A loop exposed on a protein's surface poses a mixed chemical problem: its backbone offers hydrogen bonds, while its side chains interleave nonpolar and polar groups. A binder has to cover the former kind of side chain without stranding the polar atoms next to it. The site considered here, on a head-tail connector protein from an uncultured Alistipes species, combines such a loop with nearby helices and a short, charged turn. The binder is a nanobody of 116 residues. All structures and binding effects are computational predictions, with no experimental measurement behind them.

Target sequence: MMETPTPAFVTLTQLKRQCNVDYDDDDETLLAMGAAAEDTVIRMTNRPVAELVEAGDGRLPASLAQAVLILAGGFYAKREPDATLADVEWLIRPWQAI

Starting nanobody sequence: QVQLQESGGGLVQPGGSLRLSCAASGDISSLQIMGWYRQSPGKQRELVATITHVGLAYHVYSVKGRFTISRENAKNAWYLQMNSLKPEDTGVYYCHAGDDDGRDSWGQGTQVTVSS

Predicted complex (target, then binder):
Amino acid sequence: MMETPTPAFVTLTQLKRQCNVDYDDDDETLLAMGAAAEDTVIRMTNRPVAELVEAGDGRLPASLAQAVLILAGGFYAKREPDATLADVEWLIRPWQAI
Amino acid sequence: QVQLQESGGGLVQPGGSLRLSCAASGDISSLQIMGWYRQSPGKQRELVATITHVGLAYHVYSVKGRFTISRENAKNAWYLQMNSLKPEDTGVYYCHAGDDDGRDSWGQGTQVTVSS
């Protein structure tokens, strides 16, 4: 059994507010997309997470937190079953061998 | 609406250990981050360690390896285990909680003094 990925900083309440969701059916989906968005944004900084947290005084810096929410909202809007590889290639590329 | 109460401060010699405790009450359901800050004489309050709502901990570089933040969900409490204490760790330590609306709550502070 695989645990649903959960973002370390953004909360389910913030994700639901971002996506204008007022029901619980998509909670696991929102958490998974939030976790993916958070991972993507943090990796793009190329900085240790502890440095980001220190700069944000215990939180992610506000601009990064907003970027996570915007990106997660985009993932949520595009959750159609006929997604293509092009839609996800940018998530894979950072993990491709150098 | 979150109330925080610290305990565990005191006077110790260099190399000693202390454990700080923070108990939270009130509306704790929306907490996003919990943490410890300290304020040395003549300086601004600074982050020491934080733990997220999912239990992931982050420590500032100056205390990494010596201090450990931890959380006990059943008691709505978090702790700072401070080992290998140095005189520069002296200060007033505050527990902190932040909710997902950006609101912060602070304890009243507990004095930690590291002196021979």
């Amino acid at each position: 059994m695989m645990e649903t990925p959960t973002p370390a900083f953004v909360t389910l309440t913030q994700l639901k507010r971002q996506c204008n969701v007022d029901y619980d059916d998509d909670d696991e989906t929102l958490l998974a997309m939030g976790a993916a968005a958070e991972d993507t944004v943090i990796r793009m900084t190329n900085r240790p997470v502890a440095e980001l947290v220190e700069a944000g005084d215990g939180r992610l810096p506000a601009s990064l937190a907003q970027a996570v929410l915007i990106l997660a909202g985009g993932f949520y809007a595009k959750r159609e079953p006929d997604a293509t590889l092009a839609d996800v290639e940018w998530l894979i590329r950072p993990w491709q061998a150098i | 609406q979150v109330q925080l109460q610290e305990s565990g401060g005191g006077l110790v010699q260099p190399g000693g250990s202390l454990r700080l405790s923070c108990a939270a009450s009130g509306d704790i359901s929306s907490l996003q981050i919990m943490g410890w800050y300290r304020q040395s004489p003549g300086k601004q309050r600074e982050l020491v360690a934080t733990i997220t709502h999912v239990g992931l901990a982050y420590h500032v570089y100056s205390v990494k390896g010596r201090f450990t933040i931890s959380r006990e969900n059943a008691k709505n409490a978090w702790y700072l285990q401070m080992n290998s204490l140095k005189p520069e760790d002296t200060g007033v330590y505050y527990c902190h909680a932040g909710d997902d609306d950006g609101r912060d709550s602070w304890g009243q502070g507990t004095q930690v003094t590291v002196s021979s």

Both chains are numbered sequentially, so nanobody positions do not follow an antibody numbering scheme. In the starting model, the binder's CDR1 and CDR2 meet the target loop from T6 to T11. Framework residues lie against the target's helical V53 and E54 and the D57–R59 turn, while CDR3 reaches T11, Q14, R17 and R59. Each design adds substitutions to the reference, the best design so far, which at first is the starting nanobody.

The first design tests T52V in CDR2, and the predicted call is no real change in binding. The binder's T52 touches target A8 and F9 and hydrogen-bonds to the A8 backbone. Valine has nearly the same shape but no hydroxyl, and it retains only the F9 contact. Elsewhere, binder Q32 loses its hold on F9 and Q14, while the backbone of binder Y61 gains a hydrogen bond to target E54, which may partly compensate. The reference stays as it is.

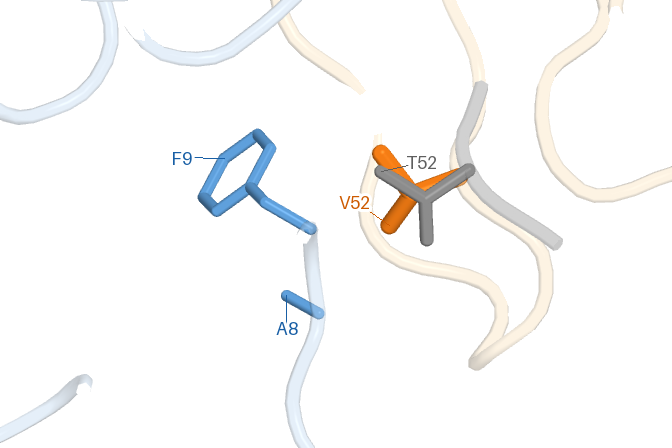
T52V beside target A8 and F9, with the old side chain in gray, the new one in orange and target residues in blue. Each close-up shows one of several predicted models, with close polar atoms joined by dashes; the discussion ignores those that don't recur across predictions.

I33H, in CDR1, counts as a predicted loss. Isoleucine rests against target G58 and R59; histidine gives up G58 and adds a hydrogen bond to R59. The neighboring binder residue Q32 meanwhile loses its hydrogen bonds to Q14 and R59 and its packing against F9. The new polar contact seems to cost more in its surroundings than it earns, and isoleucine is retained.

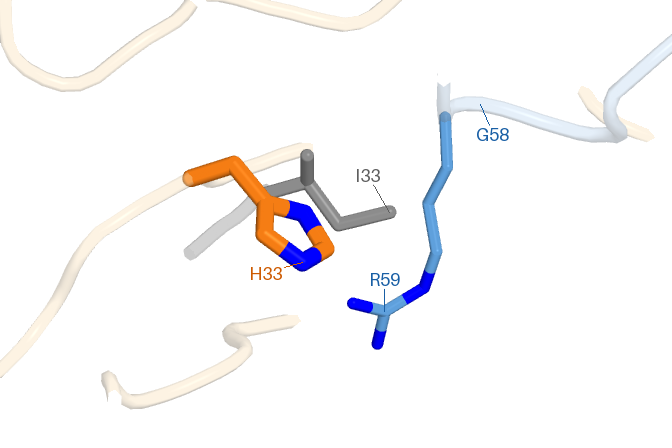
I33H with target G58 and R59.

If V54P is introduced into CDR2, binding is expected to improve. Valine touches target T6 and A8, whereas proline touches only A8, but the adjacent binder residue H53 now settles against F9. Proline restricts the backbone and may hold CDR2 in a shape that suits this particular arrangement of the interface. This design becomes the reference.

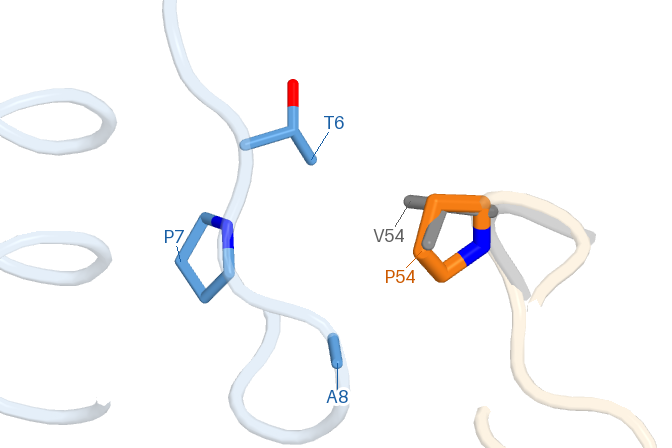
V54P with target T6, P7 and A8.

Q32W+T52V appears, by prediction, to hurt binding. The binder's Q32 in CDR1 lies against F9 and T11 and hydrogen-bonds to the F9 backbone, Q14 and R59. Tryptophan instead concentrates on the target loop, covering F9 through T11, with hydrogen bonds to the backbone from A8 to V10. Valine at 52 again lacks the bond to A8, and binder H53 and T50 lose contact with F9 and G58 respectively, although new hydrogen bonds form elsewhere. This design alone cannot apportion the loss between its substitutions, and the pair is set aside.

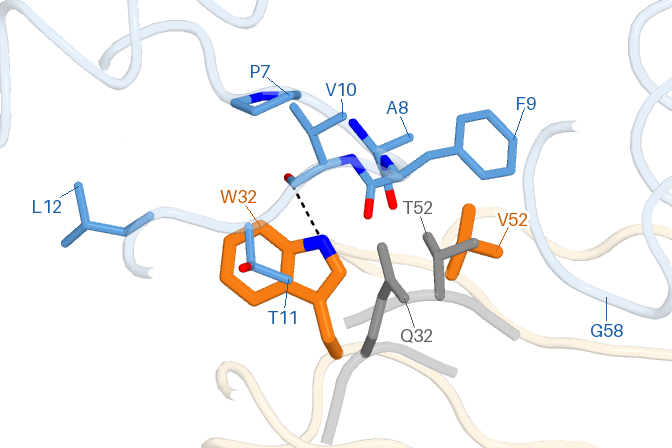
Q32W+T52V with the target loop from P7 to L12 and with G58.

Grafting D99S onto the reference leaves its modelled grip essentially unchanged. This CDR3 residue hydrogen-bonds to target R59 through its backbone, which serine can do as well as aspartate. The salt bridge between binder D101 and target R17 disappears without evident cost, suggesting that it contributes little. Aspartate is kept.

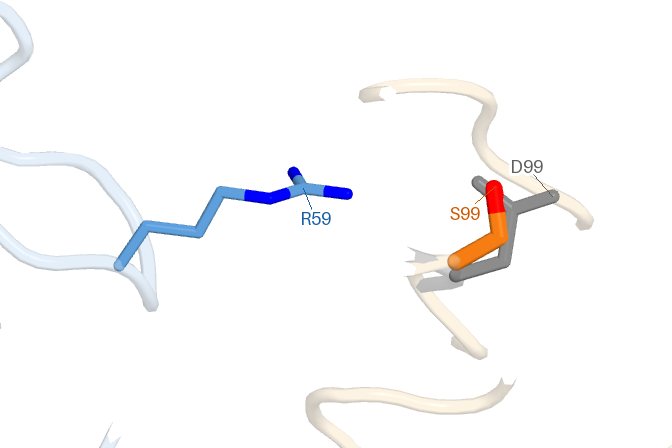
D99S with target R59.

For Q32V+P54D, the forecast is severe impairment. The variant cannot be placed on the target with any confidence, so its contacts are unknown. Valine cannot reproduce the side-chain hydrogen bonds of Q32, and aspartate brings a charge to a position that faces the methyl group of target A8. Either could be responsible, and neither is carried forward.

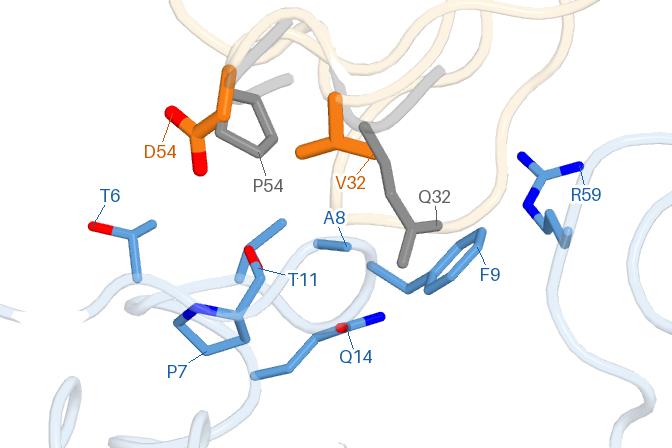
Q32V+P54D laid onto the earlier design's pose, with target T6 to F9, T11, Q14 and R59.

The next design examines T52V alone, now with proline at 54, and the predicted call is a large reduction in binding. No reliable binding pose emerges. In the reference, the threonine still hydrogen-bonds to the backbone of target A8, and a stiffer CDR2 may be less able to adjust to losing it. The result also makes T52V a plausible source of the loss in Q32W+T52V. Threonine stays.

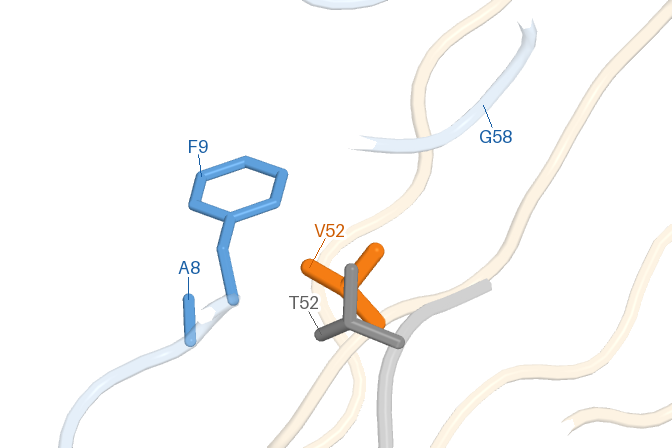
T52V with target A8, F9 and G58.

Q32W+G102L rates as a predicted gain. The binder's W32 spreads across target T6, V10, T11, L12 and L31 and hydrogen-bonds to the backbone of F9 and V10. Tryptophan is well suited to an exposed loop, since it pairs a broad nonpolar face with a hydrogen-bond donor. In CDR3, G102 only grazes R59, whereas leucine lies against the helical Q14.

The surrounding interface also shifts. Binder I33 trades G58 for F9, T50 leaves G58, and T52 loses its bond to A8, while the backbones of binder Y61 and D100 gain bonds to E54 and T11. The improvement belongs to the pair, as neither substitution is tested singly. Both enter the new reference.

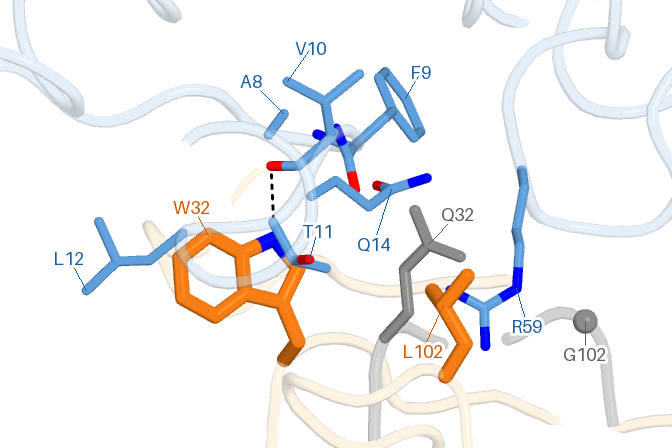
Q32W+G102L with target A8 to L12, Q14 and R59.

If T52V is placed in this reference, binding is expected to weaken. Threonine and valine both touch target A8 and F9 here, and the threonine has no bond to A8 to lose, so that bond cannot be a general explanation for the preference. The changes lie elsewhere: binder W32 withdraws from L12 and L31, and I33 from F9, while a few other contacts form. Position 52 may influence how CDR1 is seated, but the contacts do not settle the cause. The reference is unchanged.

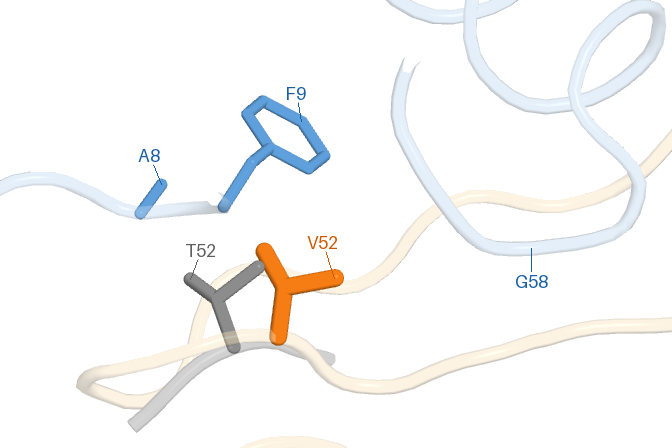
T52V in the design carrying W32 and L102, with target A8, F9 and G58.

W32L+I33V appears in the modelling to damage binding badly, leaving no dependable pose to inspect. Leucine has neither the breadth of the indole that covers the target loop nor its donor, and valine shortens the side chain that touches F9 and R59. Shrinking both CDR1 residues plausibly removes too much surface, though their shares cannot be separated. Both substitutions are dropped.

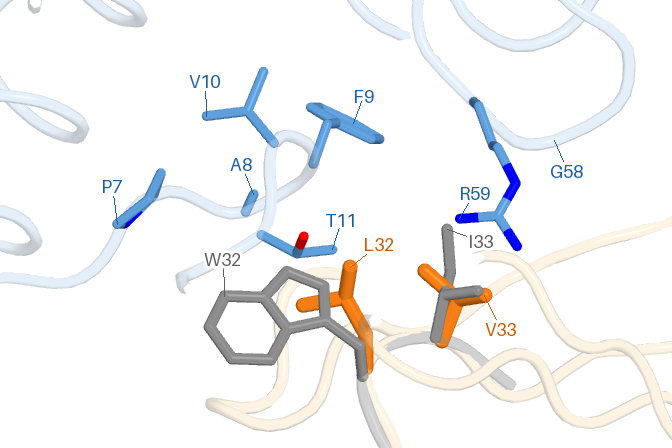
W32L+I33V laid onto the earlier design's pose, with target P7 to T11, G58 and R59.

Grafting P54V onto the reference tightens its predicted grip. The restored valine reaches target T6 as well as A8. Binder W32 gains F9 while giving up L12 and L31, T50 meets V53, and I33 leaves R59. Proline is thus favored alongside Q32 and G102, and valine alongside W32 and L102, perhaps because the larger residues call for a different seating of CDR2. An early gain can be worth retesting once the interface around it has changed. This design becomes the reference.

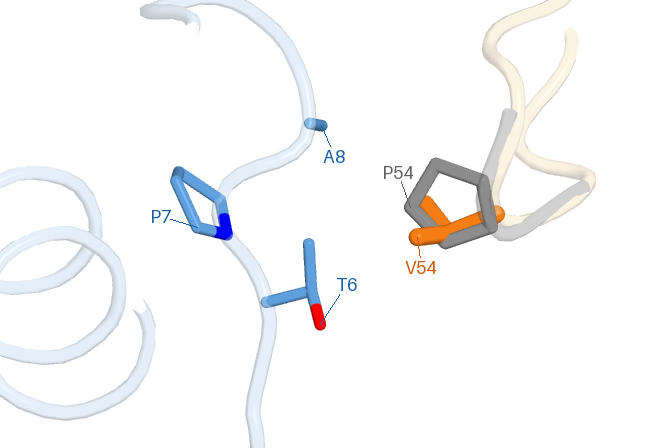
P54V with target T6, P7 and A8.

For L102R, the computed verdict is impairment. Arginine preserves the contact with target Q14 but places a positive charge close to target R59, and repulsion is the likely penalty. Binder T50 also loses V53, while I33 regains R59. The uncharged leucine remains.

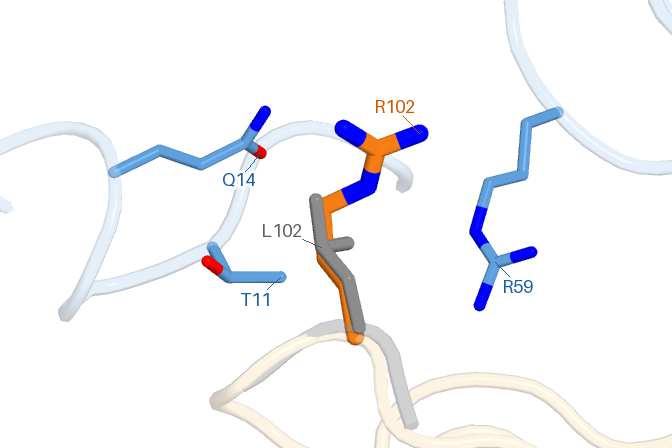
L102R with target T11, Q14 and R59.

The following design carries W32N, and the predicted call is much weaker binding. Tryptophan covers target T6, F9, V10 and T11 and bonds to the loop's backbone; asparagine merely brushes F9, T11 and R59. Binder I33 shifts from F9 to R59, and T50 loses V53. Asparagine can donate hydrogen bonds, but it seems too small to reach the backbone or cover the loop. As a single substitution, it gives direct support to the importance of W32, which is retained.

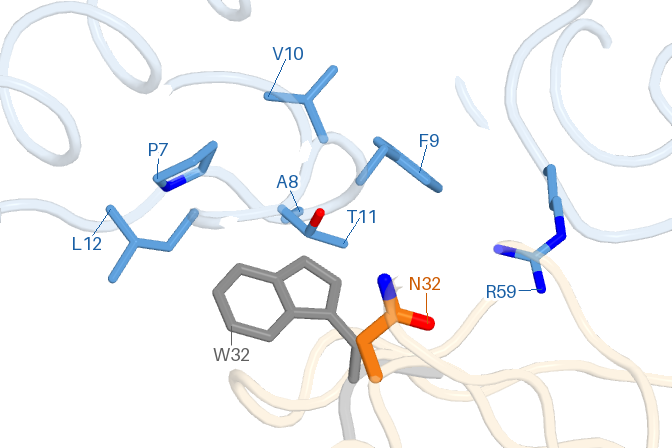
W32N with the target loop from P7 to L12 and with R59.

D100L, in CDR3, counts as a large predicted loss. In the current reference, the binder's D100 hydrogen-bonds to the backbone of target L12 and T13 and to the T13 side chain. These residues begin a helix, where exposed backbone NH groups welcome a carboxylate, so the aspartate probably acts as a helix cap. Leucine, similar in size but nonpolar, keeps only the bond from its own backbone to T11, and binder H53 also loses T6. Aspartate stays.

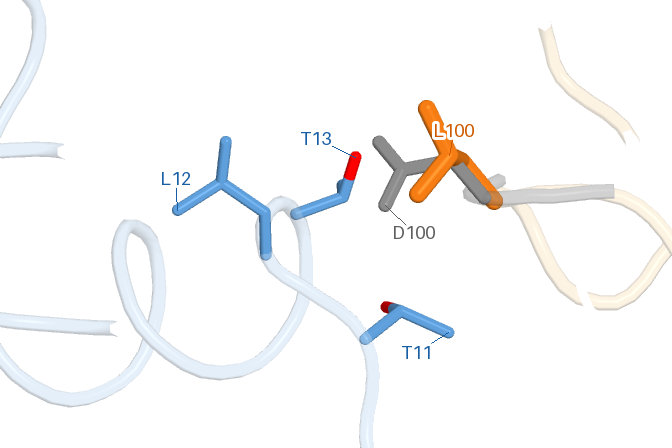
D100L with target T11, L12 and T13.

If D99Q is introduced, binding is expected to stay about the same. Aspartate and glutamine alike make only glancing contact with target T11 and R59. Together with D99S, this suggests that the charge at 99 matters little, in sharp contrast to its neighbor at 100. The reference is kept.

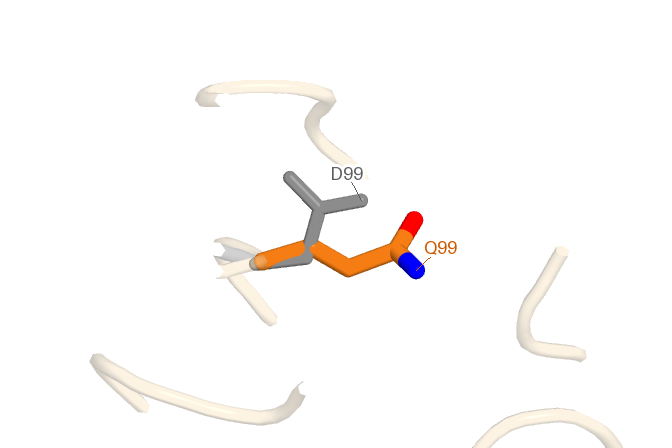
D99Q, with no target residue close enough to be drawn.

I33L appears neutral in the predictions. Isoleucine touches target F9, whereas leucine turns toward R59, and binder T50 loses V53. One aliphatic contact apparently substitutes for another, an exchange tolerated better than the earlier histidine. The substitution is not adopted.

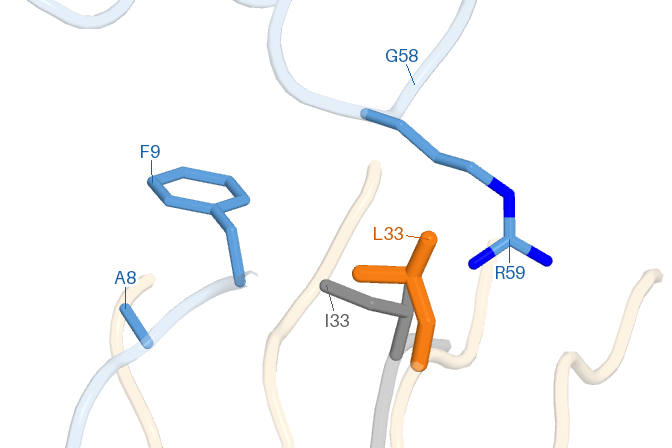
I33L with target A8, F9, G58 and R59.

The best design overall is the reference established by P54V. Because position 54 has returned to valine, it differs from the start only by Q32W+G102L. Its predicted binding is far better than that of the starting nanobody, and its interface is modelled with confidence.

Final nanobody sequence: QVQLQESGGGLVQPGGSLRLSCAASGDISSLWIMGWYRQSPGKQRELVATITHVGLAYHVYSVKGRFTISRENAKNAWYLQMNSLKPEDTGVYYCHAGDDDLRDSWGQGTQVTVSS

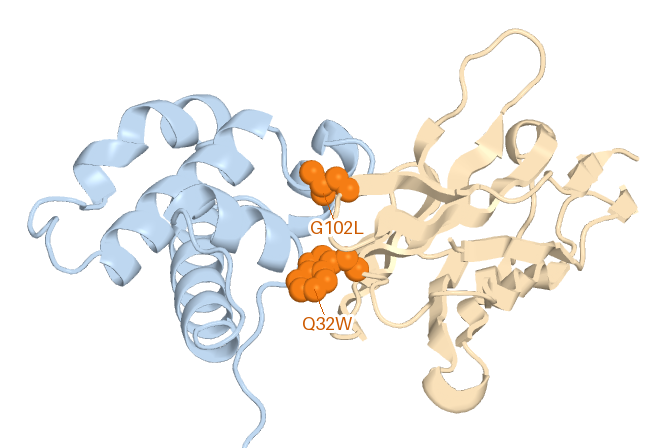
The whole final complex, with the target in pale blue, the binder in pale orange and the side chains that differ from the start as orange spheres.

The predictions favor a binder that covers the target's T6–T11 loop and satisfies the start of the helix that follows it. Binder position 32 is best served by tryptophan, a broad aromatic side chain that can also hydrogen-bond, and position 100 by aspartate facing L12 and T13. Leucine suits position 102 beside Q14, and either isoleucine or leucine suits 33. In CDR2, threonine is preferred at 52, and valine at 54 once W32 and L102 are present. Position 99 tolerates the polar replacements tried.

The final model also draws on binder Y58 against target F9, V49, A50 and V53, on framework contacts with V53, E54, D57 and G58, and on a salt bridge from binder D104 to R59, although none of these binder positions is varied. The changes to avoid, on these predictions, are a small side chain at 32, a nonpolar one at 100, histidine at 33, valine at 52 and a positive charge at 102 next to the target's R59.